Tuning a minibinder against a bacterial hydrogenase subunit D domain

The target is a bacterial F420-non-reducing hydrogenase iron-sulfur subunit D domain-containing protein.

Target sequence: MAEDEKNKNPEIVGFACSYCTFKASEMAGSLRMKYPEGVKLIQVPCSSRVDPAFVIKAIVEGADGVFVAGCHPGDCHFIKGNYYTRRKIAALKEMFNIFSMKEKLRLFWVSAAEARRFVEKVTDMYNDIKEKKNEG

Starting binder sequence: VNMKNLKKAMKQAKKALKKLAKDSDVPKKFKKMLKKAYKELKKLIKNPKTVTDAKKKIKKIIRPIANAFKRSKSKKDVTRKLMLIGYRLLEEL

Co-folded model of the target and the binder:
Amino acid sequence: MAEDEKNKNPEIVGFACSYCTFKASEMAGSLRMKYPEGVKLIQVPCSSRVDPAFVIKAIVEGADGVFVAGCHPGDCHFIKGNYYTRRKIAALKEMFNIFSMKEKLRLFWVSAAEARRFVEKVTDMYNDIKEKKNEG
Amino acid sequence: VNMKNLKKAMKQAKKALKKLAKDSDVPKKFKKMLKKAYKELKKLIKNPKTVTDAKKKIKKIIRPIANAFKRSKSKKDVTRKLMLIGYRLLEEL
């Protein structure tokens, strides 16, 4: 039922760079750090390789939020990769803003060693989206 | 961002809007809105002022369509195509 869906936990799809953020998520698991089960990760070779069509498809198919996560600027295996990622996400956010969906998309910078940062970022996003979902 | 690239993106979006307006999967109600957006974008391509002004007008053209699709139970493929058109327009800004 539509009203019952307002009380369901959010589903979030995360595109995580293999070299950085995905490894941080693996470390979080190894350290038994918990984050919401509604956060589903998709491993990508680099954050710059995330096609905007994938982000749009995830939202259209029912995801309550999407994030893209990669290496910190300056730590990137590809020096210009973070620049292209920033541009793509900025344009996607503007498009989502037109659809009143600006808060459904986030960009995180999380290195492989930052398991706690990973957990905090995805938990914060989950809680923010859950709160908005209950208000609306 | 330069006006040449923005005009190229607007011409591509215009073509995509026209194609979407002819799509049999699009309800008749939305075809009218898509045709109106096509005409408004065609006018903007002819006489853009600044990149900033064009950006504002592009958002004004797209927003009514986005709101209507958001409120309706439109087919997912049509919504996806419209969002992708919007992204490609904004990518050049």

All structures and effects on binding described here are computed predictions, not measurements.

The first mutant makes two mutations, L90F and E91P, in helix 4 of the starting binder. Leu90 rests on target Glu94 and Met95, while Glu91 only grazes target Arg87 and Ala91. The mutant is a poorer predicted binder than the parent, meaning the best design so far, and is dropped. It has no reliable placement on the target. Proline lacks the backbone NH that a helix needs for hydrogen bonding, which makes it a plausible cause, though the bulkier Phe90 may contribute.

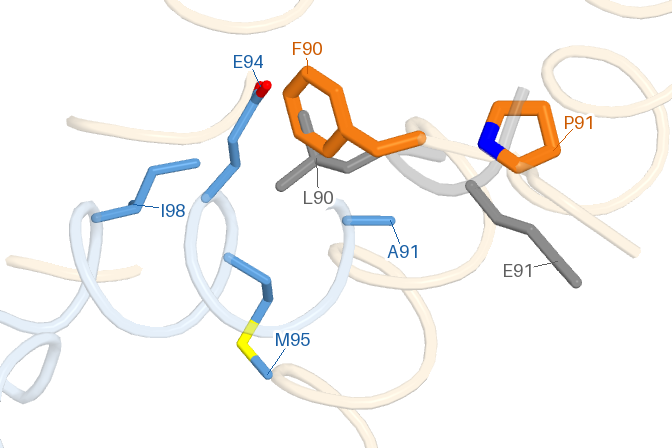
L90F and E91P near target Ala91, Glu94, Met95 and Ile98, with old side chains gray, new ones orange and target residues blue. Throughout, dashed lines are the polar contacts of just the one model drawn; the text goes by what most predictions agree on, which may be fewer bonds.

The next mutant combines R63M, K76V, Y87R and E91N. Binder Tyr87 lies against target Pro52, Ala91 and Leu92, and Lys76 against target Val60; the other two residues hardly reach the target. The predicted effect is strongly negative. No dependable bound structure emerges, but placing a charged arginine on the nonpolar patch beneath Tyr87 seems the likeliest problem.

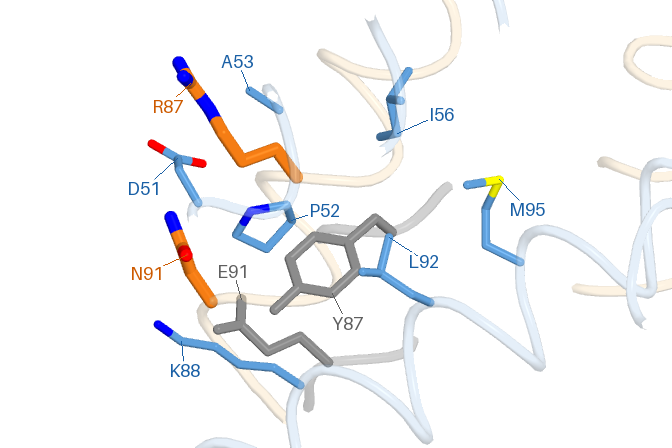
Y87R and E91N overlaid on the parent's pose, near target Pro52, Lys88 and Leu92.

K70N and L84R alter a helix 3 lysine that brushes target Phe99 and Ser100, and a helix 4 leucine that sits on target Ile56. The pair is predicted to be neutral, so the parent stays. Asn70 hydrogen bonds to the backbone of target Phe99, Arg84 leans on target Ala53, and binder Met83 gains contact with target Met101. These gains may simply offset the lost leucine contact.

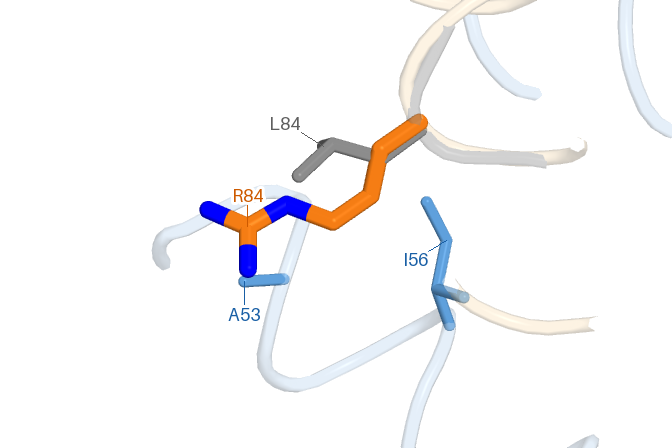
L84R beside target Ala53 and Ile56.

M83F and L84W put aromatic rings at adjacent positions. In the parent, Met83 nestles among target Ile56, Met95, Phe96 and Phe99, with Leu84 also on Ile56. This mutant comes out far behind in the prediction, and its position on the target is uncertain. Rigid rings may not fit where a flexible methionine and a smaller leucine do, although their effects cannot be separated.

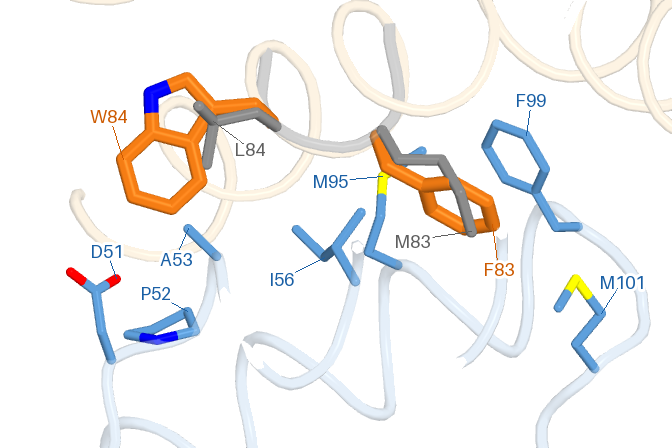
M83F and L84W near target Ala53, Ile56, Met95 and Phe99.

A66K and M83I change the same methionine along with Ala66, which touches target Phe99 from helix 3. The combination is predicted to be strongly deleterious. Its contacts cannot be assigned with confidence. Isoleucine is hydrophobic but branches near the backbone and may lack methionine's reach, while lysine brings length and charge to a nonpolar contact.

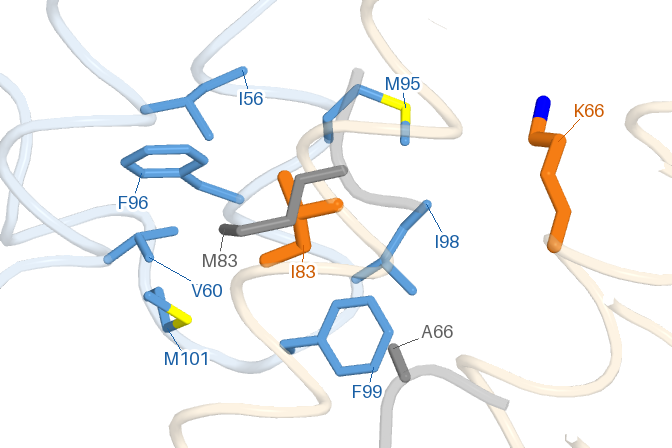
M83I and A66K near target Ile56, Met95, Ile98 and Phe99.

M83A and L84I shorten the side chain in the target's Ile56, Met95, Phe96 and Phe99 cluster and reshape its neighbor on Ile56. The result is a much poorer predicted binder, with no well-defined complex. Since position 84 has already tolerated arginine, the likelier cause is the space left empty by Ala83.

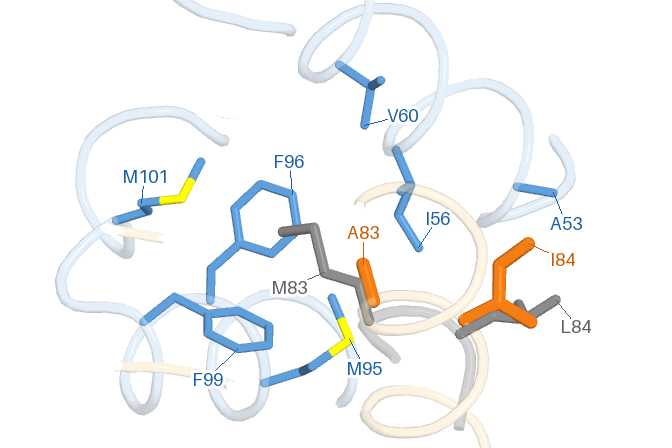
M83A and L84I near target Ile56, Met95, Phe96 and Phe99.

R63K and N67Q replace helix 3 residues that each skim target Ile98. The mutant comes out level in the prediction and is not kept. Lys63 now lies against Ile98, whereas Gln67 makes no lasting contact. Both positions appear peripheral enough to accept similar polar side chains.

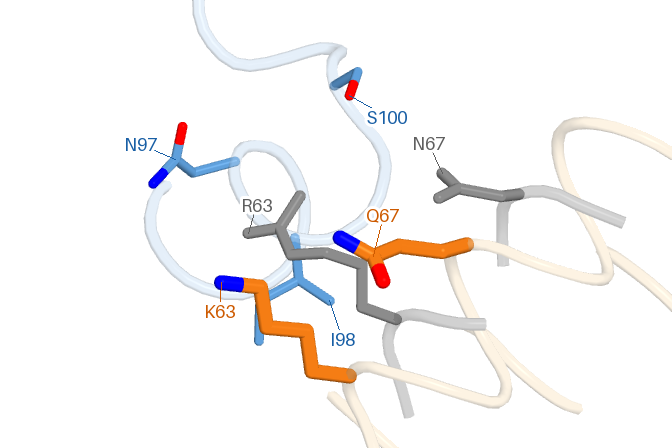
R63K and N67Q beside target Asn97, Ile98 and Ser100.

A66V and M83D return to the alanine on target Phe99 and the methionine in the adjoining hydrophobic cluster. The predicted effect is negative and large, and the binder cannot be placed reliably. Burying aspartate would strip water from its charge without supplying a partner, which probably explains much of the loss. Val66 could add crowding.

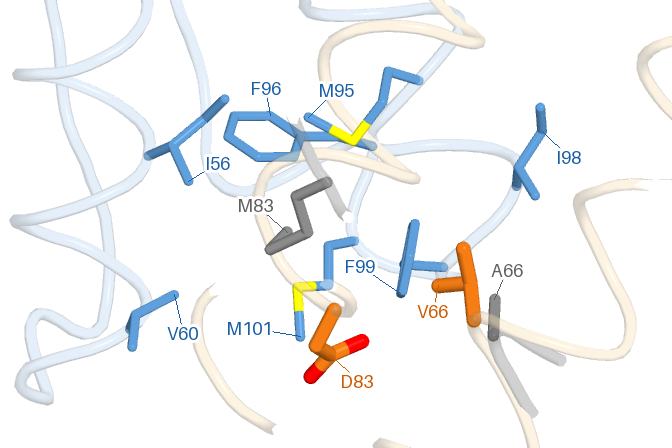
M83D and A66V overlaid on the parent's pose, near target Ile56, Met95, Phe96 and Phe99.

K76Y and Y87I replace the lysine on target Val60 and the tyrosine on target Pro52, Ala91 and Leu92. In the prediction, this pair falls far behind the parent. No trustworthy contacts are available. Isoleucine may fail to cover the surface that a flat ring spans, but Tyr76 could also be responsible.

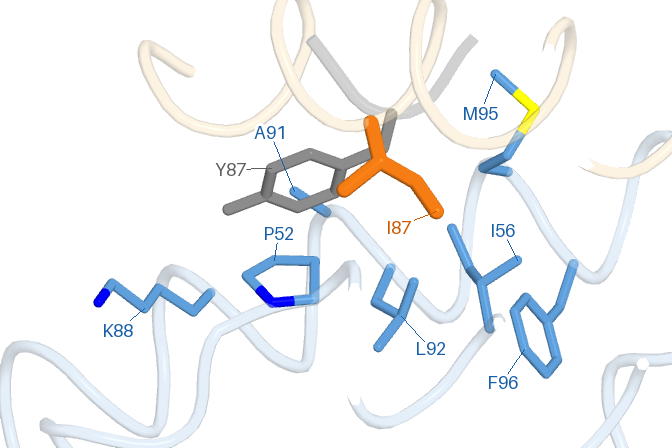
Y87I near target Pro52, Ala91 and Leu92.

Another mutant carries K59L, A66E, G86F and Y87E. Ala66 and Tyr87 make the nonpolar contacts already described, while Lys59 lightly touches target Glu94 and Ile98, and Gly86 just reaches target Met95. Together the mutations are predicted to be highly deleterious, leaving no convincing bound arrangement. Both glutamates would face hydrophobic surface, and phenylalanine may need room that the glycine site lacks.

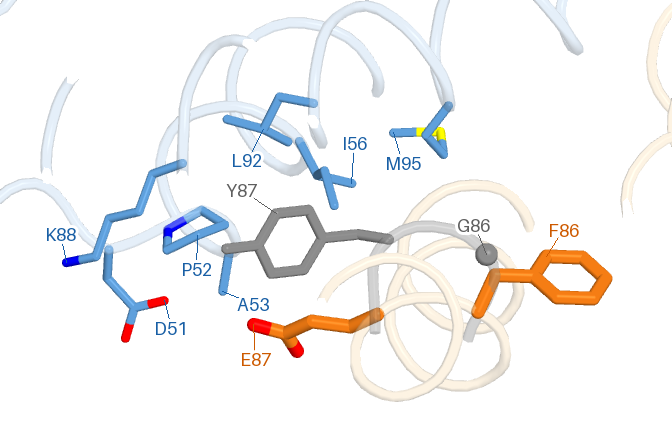
Y87E and G86F overlaid on the parent's pose, near target Pro52, Leu92 and Met95.

L84H and Y87W change the leucine on target Ile56 and enlarge the ring on target Pro52, Ala91 and Leu92. This mutant is a poorer predicted binder, and its placement is uncertain. The loss is smaller than in the earlier mutants at position 87, perhaps because the residue stays aromatic. Either tryptophan's bulk or histidine's polarity could account for it.

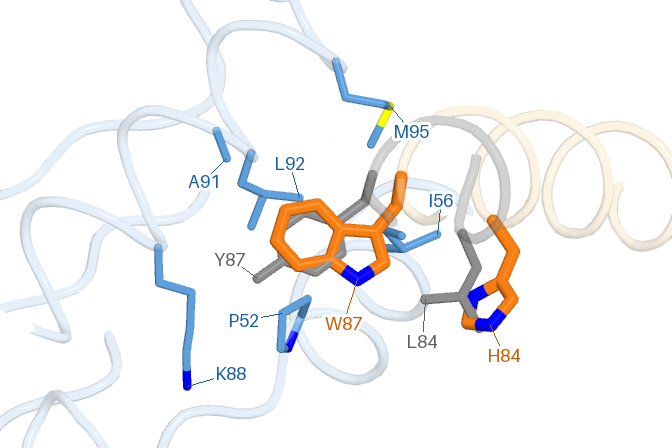
Y87W and L84H near target Pro52, Ile56, Ala91 and Leu92.

K43R, F69Y, R80F and L84M come next. Binder Lys43 and Phe69 have no persistent target contact, while Arg80 and Leu84 both rest on target Ile56. The predicted effect is positive, and all four mutations pass into the new parent. Phe80 spreads over target Ala53, Ile56, Lys57 and Val60, Met84 touches target Ala53 and Ile56, and binder Met83 picks up target Met101. Arg43 and Tyr69 make no steady contact in this model. Broader nonpolar coverage of the target helix is the likely benefit, though no mutation is tested alone.

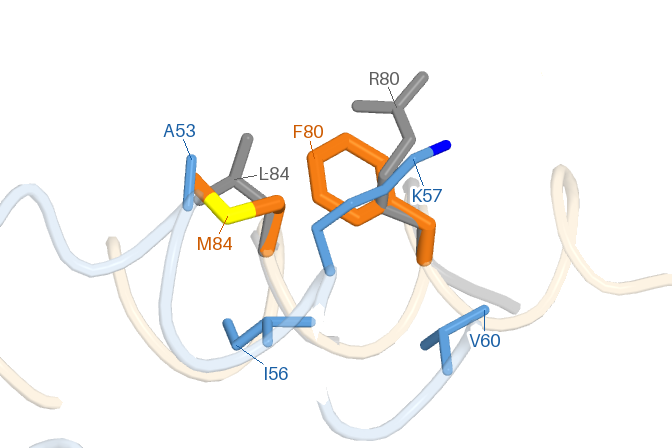
R80F and L84M beside target Ala53, Ile56, Lys57 and Val60.

On this parent, F80Y and M83R alter the ring on target Ala53, Ile56, Lys57 and Val60, and the methionine on target Ile56, Met95, Phe99 and Met101. The mutant comes out far behind in the prediction, with no credible pose. A buried charge at position 83 seems a more probable cause than the added hydroxyl, given that every mutant replacing Met83 has fared badly.

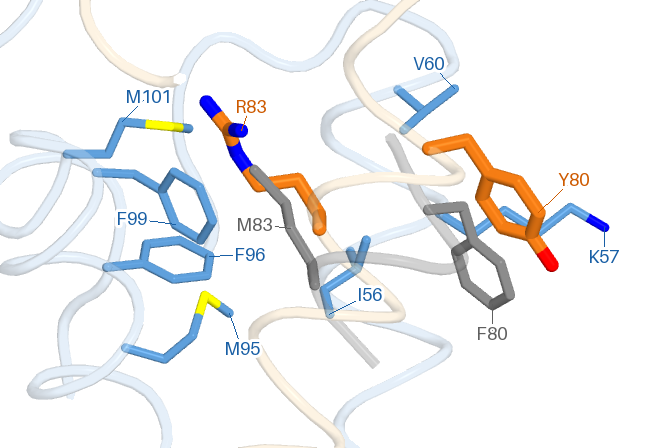
M83R and F80Y near target Ile56, Lys57, Val60, Met95 and Phe99.

K59R and E91F replace a lysine with no steady target contact in this parent and a glutamate that grazes target Ala91. The pair is predicted to be beneficial, and both are carried forward. Arg59 forms a salt bridge with target Glu94. Phe91 lies against target Arg87, Lys88 and Ala91, and its backbone hydrogen bonds to that arginine. Binder Glu92 also gains a salt bridge to target Arg87, while Phe80 loses target Val60. Arginine and lysine have hydrocarbon stems on which a ring can rest, so Phe91 plausibly extends the nonpolar interface, but the new charge pairs may matter too.

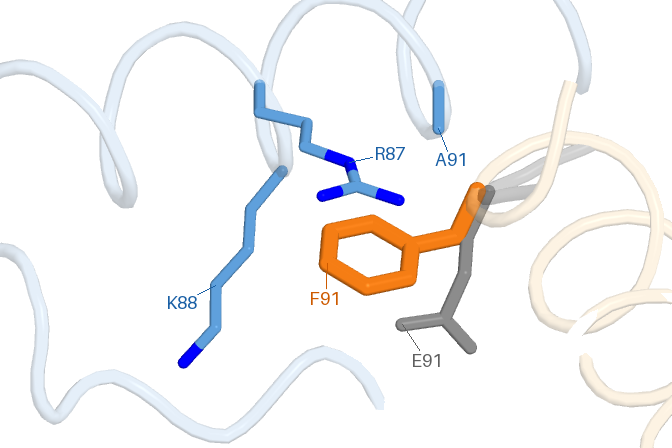
E91F beside target Arg87, Lys88 and Ala91.

Y69W, L82V, M84W and Y87W are then made together. Binder Tyr69 by now contacts target Phe99 and Met101, and Leu82 brushes Phe99. Met84 sits on target Ala53 and Ile56, and Tyr87 on target Pro52, Lys88, Ala91 and Leu92. The predicted effect is strongly negative, and no clear complex forms in the model. Three tryptophans probably overfill the interface, in keeping with the earlier losses involving Trp84 and Trp87.

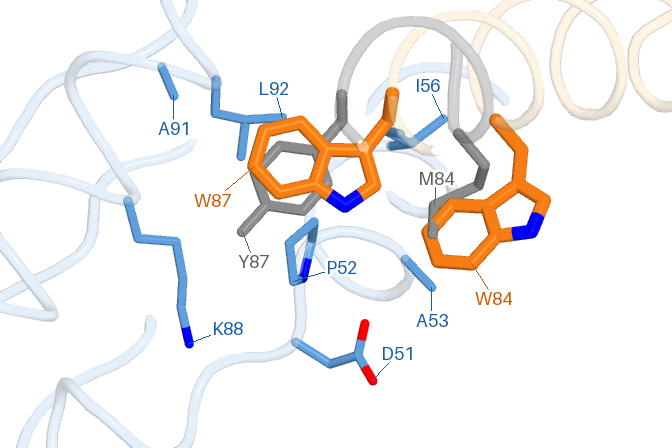
Y87W and M84W near target Pro52, Ala53, Ile56 and Leu92.

F30V and Y87F change a helix 2 residue with no lasting target contact and remove the hydroxyl from the ring on target Pro52, Lys88, Ala91 and Leu92. This mutant is a better predicted binder and becomes the parent. Phe87 keeps these contacts except Lys88, and Val30 stays out of the interface. Binder Phe80 regains target Val60, Met83 regains target Phe96, and Leu90 reaches target Ile98, although the Glu92 salt bridge is lost. A less polar ring may let helix 4 settle more closely, but an indirect effect of Val30 cannot be excluded.

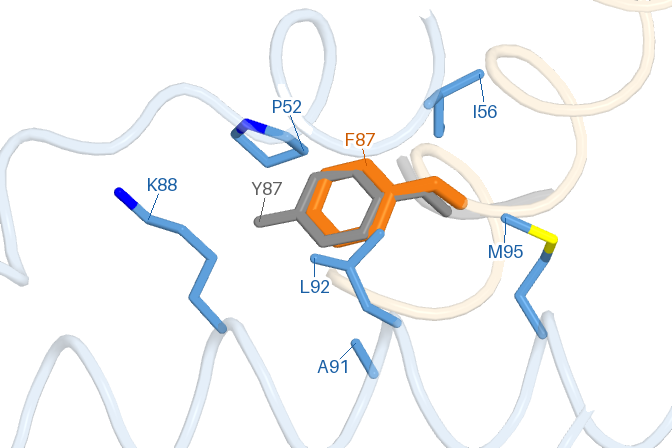
Y87F near target Pro52, Lys88, Ala91 and Leu92.

That mutant is the best design overall, carrying F30V, K43R, K59R, F69Y, R80F, L84M, Y87F and E91F. It is a far better predicted binder than the start, and its interface is modelled with confidence.

Final binder sequence: VNMKNLKKAMKQAKKALKKLAKDSDVPKKVKKMLKKAYKELKRLIKNPKTVTDAKKKIRKIIRPIANAYKRSKSKKDVTFKLMMIGFRLLFEL

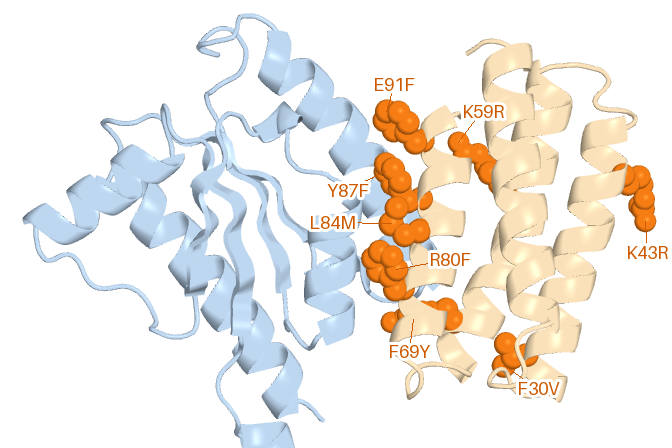
The final complex, with the target pale blue, the binder pale orange and side chains that differ from the start as orange spheres.

The predictions favor a continuous hydrophobic face on binder helix 4. At its center is the slender, flexible Met83, among target Ile56, Met95, Phe96, Phe99 and Met101. Phenylalanine is favored at position 80, over target Ala53, Ile56, Lys57 and Val60; at 87, against target Pro52, Ala91 and Leu92; and at 91, against target Tyr84, Arg87, Lys88 and Ala91. Binder Met84 and Leu90 fill in between. Helix 3 covers target Ile98, Phe99 and Met101 with Ile62, a small Ala66 and Tyr69. Polar contacts line the rim, where binder Arg59 pairs with target Glu94, Lys76 with target Glu61, and Lys70 with target Ser100.

Because the mutations come in groups, these preferences remain inferences. The predictions argue against replacing Met83, putting charge at 66 or 87, giving up the ring at 87, using tryptophan at 84 or 87, or placing proline at 91. They favor keeping the central side chains close to their original size and adding nonpolar contact toward both ends of the binding face.